# Reading a minibinder's interface with an amidohydrolase

The target is a protein of the nicotinamide-nucleotide amidohydrolase family from an Actinomycetota bacterium, and the sequence shown may be a single domain of it. The site consists of an exposed strand edge and the helices beside it.

Target sequence: MTEPSVATALIDSLRQSGLKLAVAESLTGGQVAAAIVDVPGASDVFLGGVVAYATAAKTGMLGLSPALLESRGAVDADVAAEMARSCAERFATSCGVSKDRVLGLSSTGVAGPASQDGKPAGTVYVAACLGESIQVLDFHFEGDRNQVREQATQSALGLAVSLLRQL

Starting minibinder, 77 residues: MSLARAADLAKDLWGFLKQLGMRRMRINVEVEDDDGNVTSQDFLFDEDDDDLEIVVSDDGDYPGVNPVRFRIFRRRR

Predicted starting complex, target first:
Amino acid sequence: MTEPSVATALIDSLRQSGLKLAVAESLTGGQVAAAIVDVPGASDVFLGGVVAYATAAKTGMLGLSPALLESRGAVDADVAAEMARSCAERFATSCGVSKDRVLGLSSTGVAGPASQDGKPAGTVYVAACLGESIQVLDFHFEGDRNQVREQATQSALGLAVSLLRQL
Amino acid sequence: MSLARAADLAKDLWGFLKQLGMRRMRINVEVEDDDGNVTSQDFLFDEDDDDLEIVVSDDGDYPGVNPVRFRIFRRRR
């Protein structure tokens, strides 16, 4: 029997914990959401996601402070944290679920090959927000553009699973 | 979240990231309490030693190690 995917593990853990999931993606371009939706029964727990690829979309779609984005750029730990918090809150409100029951998960970074915002290719932040607790991981991945995006996707899902195991 | 629980989370993450091909990893865990005080510890993981743990208070440079920073804090209103 093959090991279940990290996305399958995430959905099972969310179901067992009575939690919902919302995602906010940048560099991963929808890969996190797609990995989640690939799992049969994802609709039990997955509320949806936003791909806020342009910096301005982070303000317009997720309500991030323009001052934060201007001072820190889009590839930043605090930006990742706010993306996760905001998507959890917005999907909770839109779907009629208590925000304390929605795990927000985010990704932003530099897939490359060029650097961005003073950060080299491979710089990735993923964040998770549940209730008042926020967790941010800061990675420097190796590989080409698609390898960086895939590592970012799997790392975001892994953070979520690991967080839920510690509840 | 206590720093001890954060370390267990880091070990779980290492187990997963090793499957992605990471051979060594430094995880810096920062935990901010409700008063804004930050406690920080570094852990070094190596594919050849599943239980390796290094407590490093002020030196983050480990050649050949992929750095990861792990921040845990509470959002204040």
């Amino acid at each position: 029997m093959t090991e279940p995917s990290v996305a399958t593990a995430l959905i099972d853990s969310l179901r067992q914990s009575g939690l919902k999931l919302a995602v906010a993606e940048s560099l991963t371009g929808g890969q996190v959401a797609a990995a989640i939706v690939d799992v049969p029964g994802a609709s039990d727990v997955f509320l949806g996601g936003v791909v806020a690829y342009a910096t301005a979309a982070k303000t317009g779609m997720l309500g991030l402070s323009p001052a934060l984005l201007e001072s820190r750029g889009a590839v930043d730990a605090d930006v990742a944290a706010e993306m996760a918090r905001s998507c959890a809150e917005r999907f909770a409100t839109s779907c009629g679920v208590s925000k304390d029951r929605v795990l927000g998960l985010s990704s932003t970074g530099v897939a490359g090959p060029a650097s961005q915002d003073g950060k080299p290719a491979g710089t990735v932040y993923v964040a998770a927000c549940l209730g008042e607790s926020i967790q941010v991981l800061d990675f420097h991945f190796e590989g080409d553009r698609n390898q960086v995006r895939e590592q970012a996707t799997q790392s975001a899902l892994g953070l979520a699973v690991s967080l839920l195991r510690q509840l | 979240m206590s720093l001890a629980r954060a370390a267990d989370l880091a070990k779980d993450l290492w187990g997963f990231l090793k499957q992605l091909g990471m051979r060594r990893m430094r995880i810096n865990v920062e935990v901010e309490d409700d008063d804004g005080n930050v406690t920080s510890q570094d852990f070094l993981f190596d594919e050849d030693d599943d239980d390796l743990e290094i407590v490093v208070s002020d030196d983050g440079d480990y050649p050949g190690v992929n750095p990861v920073r792990f921040r845990i804090f509470r959002r204040r209103r």

The binder's fourth strand pairs with the target strand around I134 to D138, while its first helix lies against the target helix running from Q151 to Q166. All structures and binding changes here are computed by modelling the interface, and none is measured. Each mutant is compared with the parent, meaning the best design so far. Edited positions always belong to the binder.

## The strand edge and its surroundings

What does R71→E do, given that R71 forms a salt bridge with target D78 and a backbone hydrogen bond with target V136?

Predicted affinity falls, and the model cannot place the mutant with confidence. Glutamate probably brings an unwelcome negative charge close to the target's acidic D78 and D138.

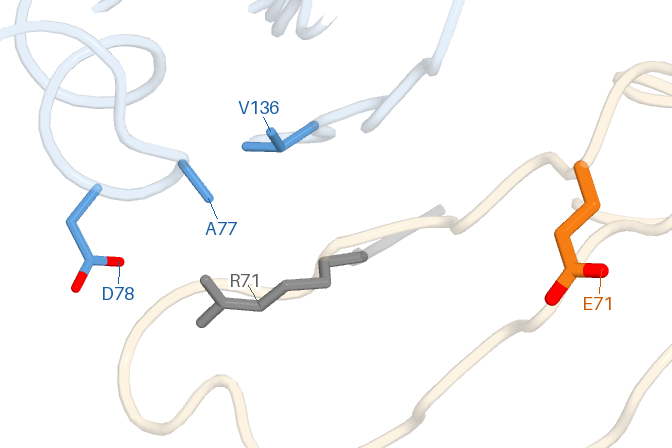
R71→E, laid onto the parent's pose, near target A77, D78 and V136, with the old side chain gray, the new one orange and target residues blue. Only one of the repeated predictions is pictured each time, with dashes for its possible hydrogen bonds; the discussion ignores those that don't recur across predictions.

How do L20→N, R74→Y and R75→N fare together? L20 rests on target Q154, and R74 grazes target E132. R75 makes a backbone hydrogen bond with E132 and lies against target I134 and the like-charged R85.

This mutant is predicted to bind worse. Its placement is too uncertain to reveal new contacts. Losing leucine's nonpolar surface could matter, but no edit can be singled out.

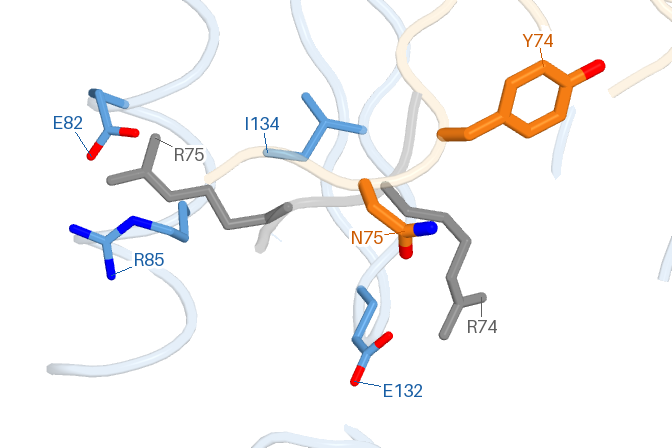
R75→N and R74→Y with target E82, R85, E132 and I134.

What happens with R75→I alone, at the position that touches target R85, I134 and E132?

Predicted binding is improved, and this mutant becomes the parent. I75 keeps the backbone bond and fits against all of those residues. The likely benefit is that it removes a positive charge from beside R85 while still offering nonpolar surface to I134.

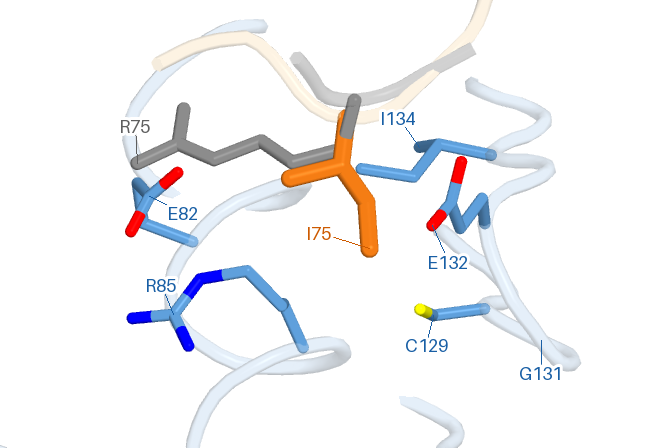
R75→I with target E82, R85, C129, G131, E132 and I134.

F73 lies across target I134 and V136 and hydrogen-bonds to I134 through its backbone. What follows from F73→I?

Predicted affinity falls sharply. I73 retains the backbone bond but loses the side-chain packing. Binder I72 also leaves target Q135, and binder R74 loses a salt bridge with target E132. The shorter, branched side chain apparently cannot cover the patch that the ring spans.

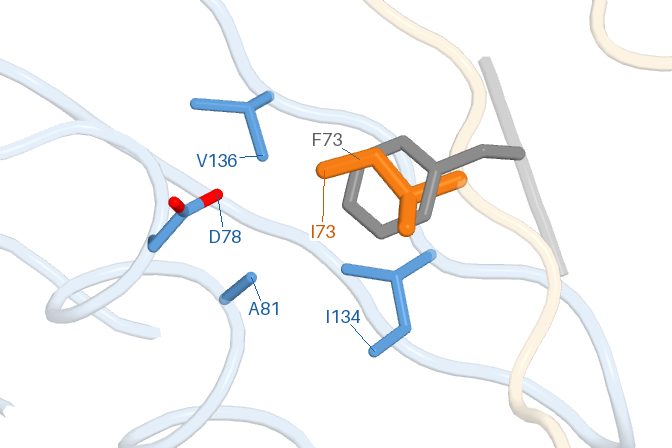
F73→I with target D78, A81, I134 and V136.

How does F73→L compare with the parent's ring on target I134 and V136?

Predicted binding is greatly reduced. L73 keeps the backbone bond and reaches V136, but no longer packs against I134. A new contact between binder L20 and target Q151 does not compensate. Hydrophobicity alone seems insufficient here, so the parent keeps its broad, flat phenylalanine.

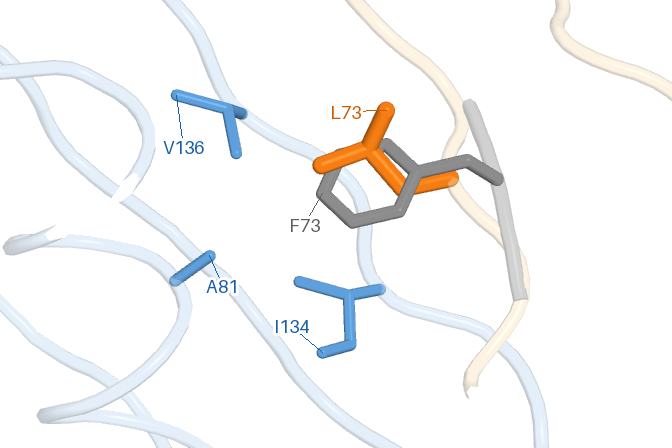
F73→L with target A81, I134 and V136.

## The helix face and its neighbours

In the binder's helix, L20 rests on target Q154. What is the effect of L20→I?

Predicted affinity rises, and the edit is carried forward. I20 touches target Q151 as well as Q154, which suggests that its branching fits this surface better. Elsewhere, binder R71 switches its salt bridge from target D78 to D138, and binder R77 loses one with target E132. Those particular pairings therefore appear dispensable.

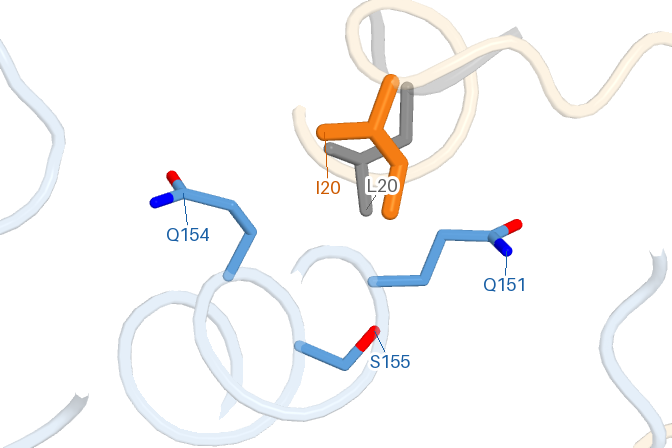
L20→I with target Q151, Q154 and S155.

What comes of combining D12→T, F16→H and F70→Y? D12 touches and hydrogen-bonds to target S162 and pairs with target R165. F16 contacts target V6, G158, V161 and R165, while F70 sits on target Q135 and L137.

Predicted binding is unchanged, so the parent stays. Y70 adds hydrogen bonds to target Q135, S162 and Q166 and reaches L159. H16 lies against target V6, Q154 and G158 and bonds to the Q154 backbone. However, T12 only rests on S162, and binder R5 and L9 lose contacts along the target helix. Gains and losses may cancel.

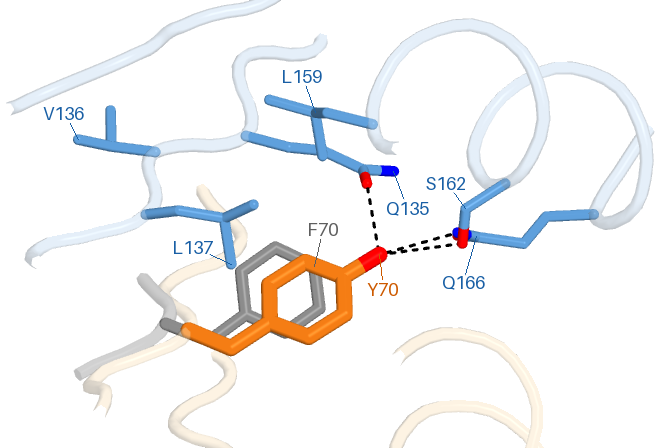
F70→Y with target Q135, V136, L137, L159, S162 and Q166.

And what if F16→H comes with M25→I and V65→A? F16 touches target V6, G158, V161 and R165, whereas M25 and V65 have no lasting contact with the target.

The mutant is predicted to bind better, and all three edits enter the parent. H16 lies on target G158 and V161 and hydrogen-bonds to S162. Binder N66 gains a bond to the target H140 backbone, and binder F70 reaches target L159. A ring that can also hydrogen-bond plausibly suits this partly polar surface. Still, I25 and A65, though out of contact, could act through the binder's fold, so histidine cannot take sole credit.

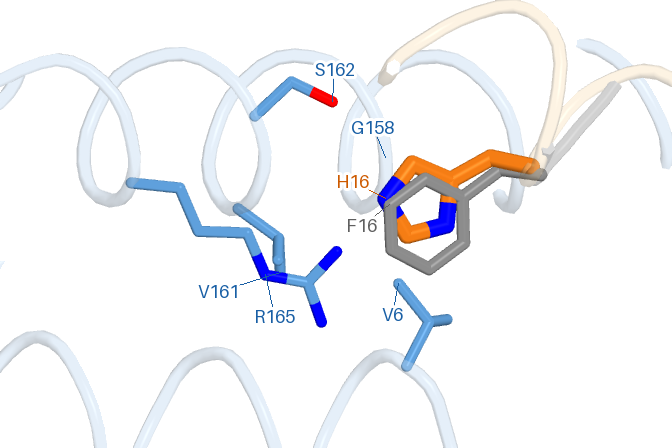
F16→H with target V6, G158, V161, S162 and R165.

## The binder's N-terminus and the pairing with target D138

S2 sits in the binder's opening loop, with no persistent target contact. What does S2→T change?

Predicted affinity holds steady, and the edit is not kept. T2 also stays clear of the target, so its extra methyl group presumably has nothing to engage.

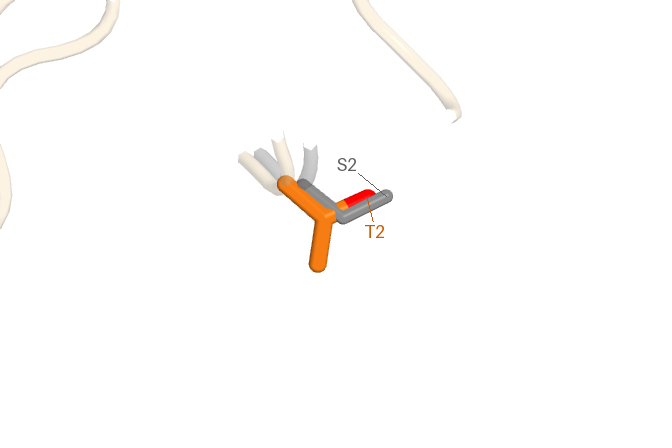
S2→T, with no target residue close enough to be drawn.

R5 hydrogen-bonds to the backbone of target Q166. How does R5→K fare?

Predicted binding is unchanged, and R5 stays. Lysine only brushes Q166, without the hydrogen bond. That bond probably contributes little, as is common for exposed polar contacts that compete with water.

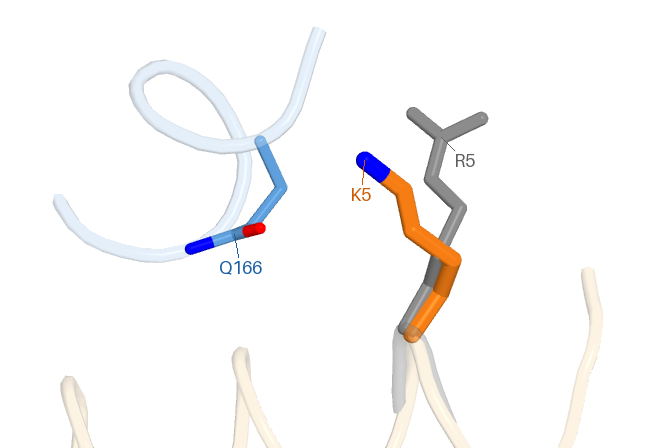
R5→K with target Q166.

R69 leans on target D138, and their backbones are hydrogen-bonded. What results from R69→N?

The mutant is predicted to bind about as well as the parent, which is retained. N69 preserves those contacts and adds a further hydrogen bond to D138. The backbone pairing, which either residue supplies, seems to matter more than the side chain.

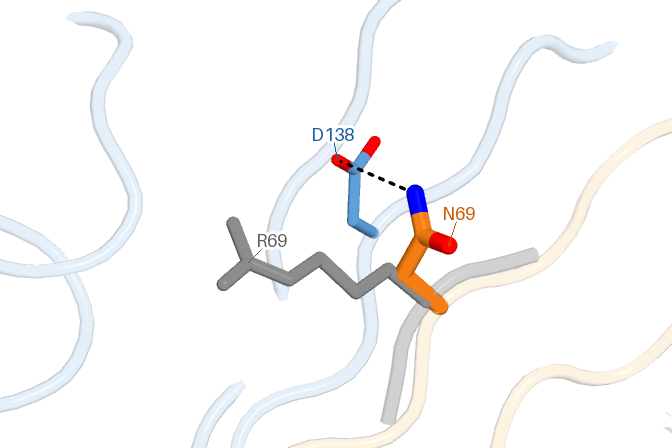
R69→N with target D138.

What about R5→Y, which puts a ring where arginine bonds to the target Q166 backbone?

Predicted affinity stays about the same, and the parent stands. Y5 scarcely meets Q166, and the backbone of binder L13 loses a hydrogen bond to target S162. As with lysine, the position appears tolerant, and the ring finds no surface to cover.

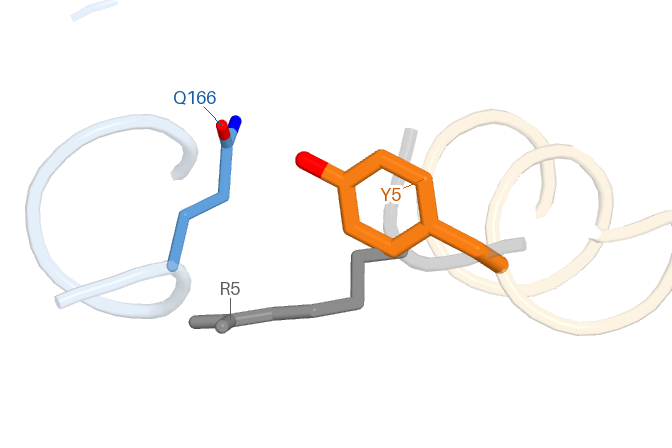
R5→Y with target Q166.

## Side chains along the strand and helix

F70 nestles against target Q135, L137 and L159. What is the result of F70→H?

Predicted affinity decreases steeply. H70 loses that packing and merely grazes target V136, and the bond from binder L13 to target S162 disappears. A smaller, more polar ring is probably a poor partner for the target's leucines. Tyrosine, tolerated earlier alongside other edits, retains the full six-membered ring.

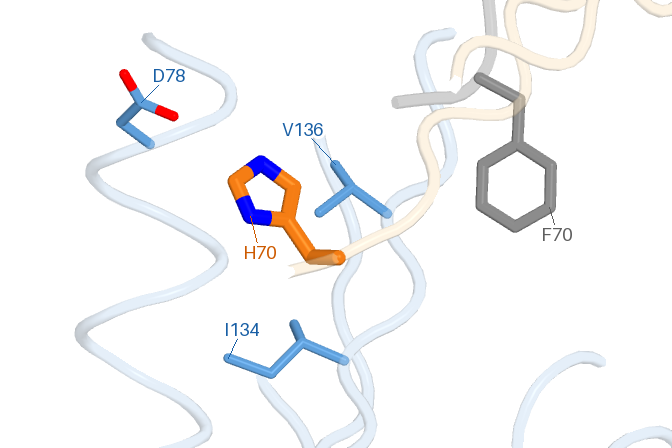
F70→H, with the old binder laid onto the new pose, near target D78, I134 and V136.

N66 hydrogen-bonds to the backbone of target H140. What does N66→T bring?

Predicted binding is essentially unchanged, so N66 remains. Threonine makes only glancing contact with H140. The lost bond, at the end of the paired strand, is evidently worth little in the model.

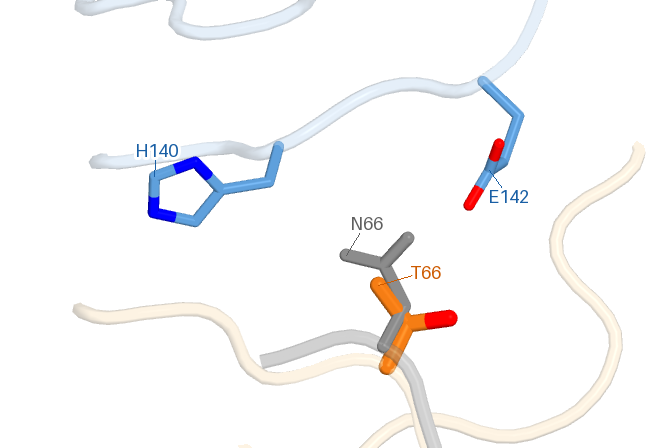
N66→T with target H140 and E142.

How does a mutant with R5→E, H16→F and I20→L fare? R5 bonds to the target Q166 backbone, H16 lies on target G158 and V161 and bonds to S162, and I20 touches target Q151 and Q154.

Predicted affinity falls, and the parent is kept. E5 loses steady contact, and L20 reaches only Q154. F16 rests on target V6, Q154, S155 and G158, while neither it nor binder L13 bonds to S162. The result fits the earlier advantage of isoleucine at 20 and a possible one for histidine at 16, but the effects cannot be separated from each other or from the new charge at 5.

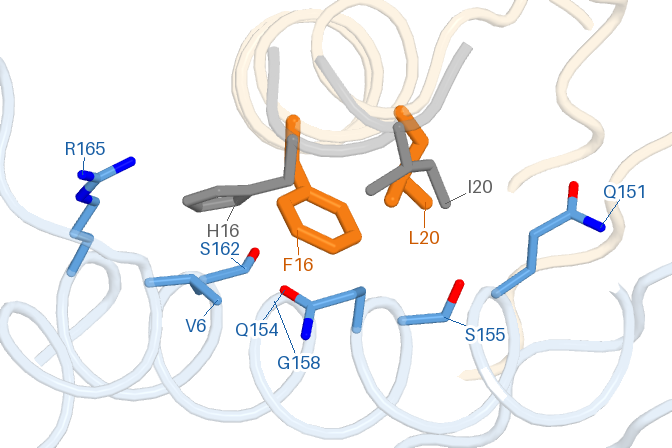
H16→F and I20→L with target V6, Q151, Q154, S155, G158, S162 and R165.

What is the joint effect of L9→F, H16→Q and R69→K? L9 contacts target S162 and Q166, H16 touches target G158 and V161 and bonds to S162, and R69 pairs with target D138.

Predicted binding is reduced, so none of these edits is adopted. K69 keeps arginine's contacts, but F9 touches only Q166, and Q16 keeps its packing without the S162 bond. Binder D12 shifts its hydrogen bond from S162 to Q166, binder R5 lets go of Q166, and binder I20 leaves target Q151. The helix may be seated less well, though no single edit can be blamed.

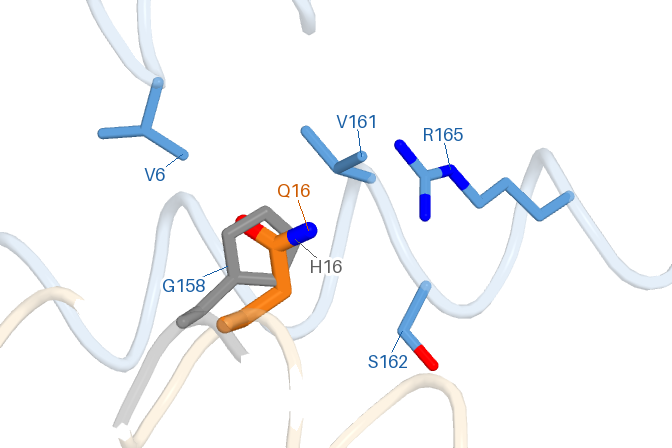
H16→Q with target V6, G158, V161, S162 and R165.

What does F73→I do in the present parent, where F73 still covers target I134 and V136?

It is again predicted to bind worse, though by a smaller margin than before. I73 keeps only the backbone bond to I134, and binder L13 loses its bond to target S162. The preference for a ring seems to persist despite the edits made elsewhere.

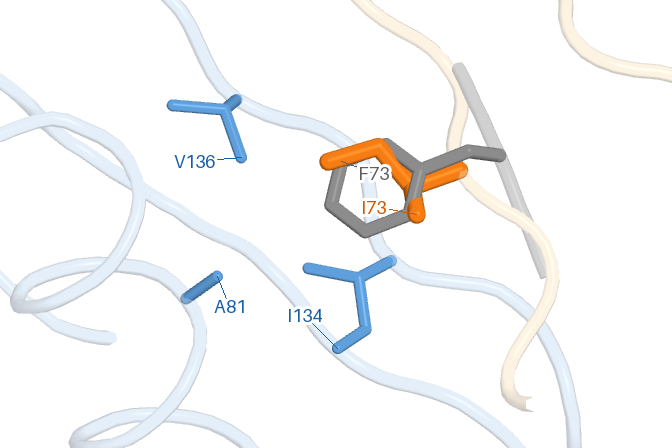
F73→I with target A81, I134 and V136.

What follows from F70→D, where phenylalanine meets target Q135, L137 and L159?

Predicted affinity drops greatly, and the binder shifts on the target. D70 makes no stable contact, and binder H16 comes away from target G158 and V161. Binder M1 now touches target Q135, and binder R5 rearranges its bonds to target Q166. A short, charged side chain probably cannot fill this nonpolar patch and would be costly to bury there.

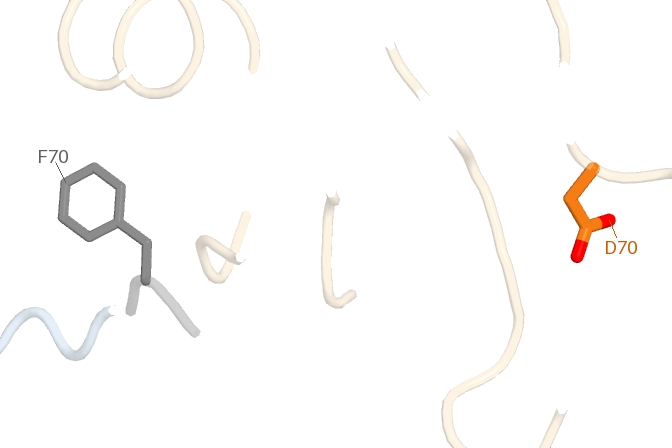
F70→D, with the old binder laid onto the new pose and no target residue close enough to be drawn.

## What this target wants from a binder

The best design carries R75→I, L20→I, F16→H, M25→I and V65→A. Its interface is modelled with confidence, and it is predicted to bind far better than the starting design.

Final sequence: MSLARAADLAKDLWGHLKQIGMRRIRINVEVEDDDGNVTSQDFLFDEDDDDLEIVVSDDGDYPGANPVRFRIFRIRR

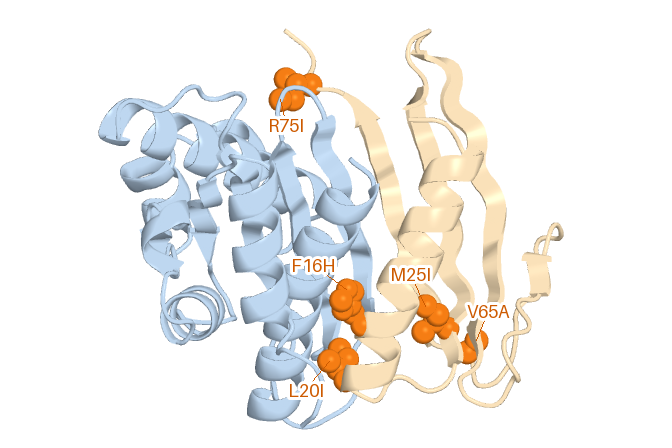
The whole final complex, with the target pale blue, the binder pale orange and side chains that differ from the start shown as orange spheres.

The predictions favor a binder that extends the target's sheet, with positions 69, 71, 73 and 75 pairing through their backbones to target D138, V136, I134 and E132. Two aromatic side chains appear to anchor that strand: F70 against target Q135, L137 and L159, and F73 across target I134 and V136. An uncharged, nonpolar residue suits position 75 beside target R85.

On the binder's helix, the predictions favor isoleucine at 20, against target Q151 and Q154. Less certainly, they favor histidine at 16, where it can both pack and hydrogen-bond to target S162. Positions 2, 5, 66 and 69 tolerate the single edits tried, and an extra hydrogen bond does not by itself raise predicted affinity.

The edits to avoid are smaller polar or charged residues at 70, aliphatic replacements for the ring at 73, a negative charge at 71 near target D78 and D138, and a positive charge at 75.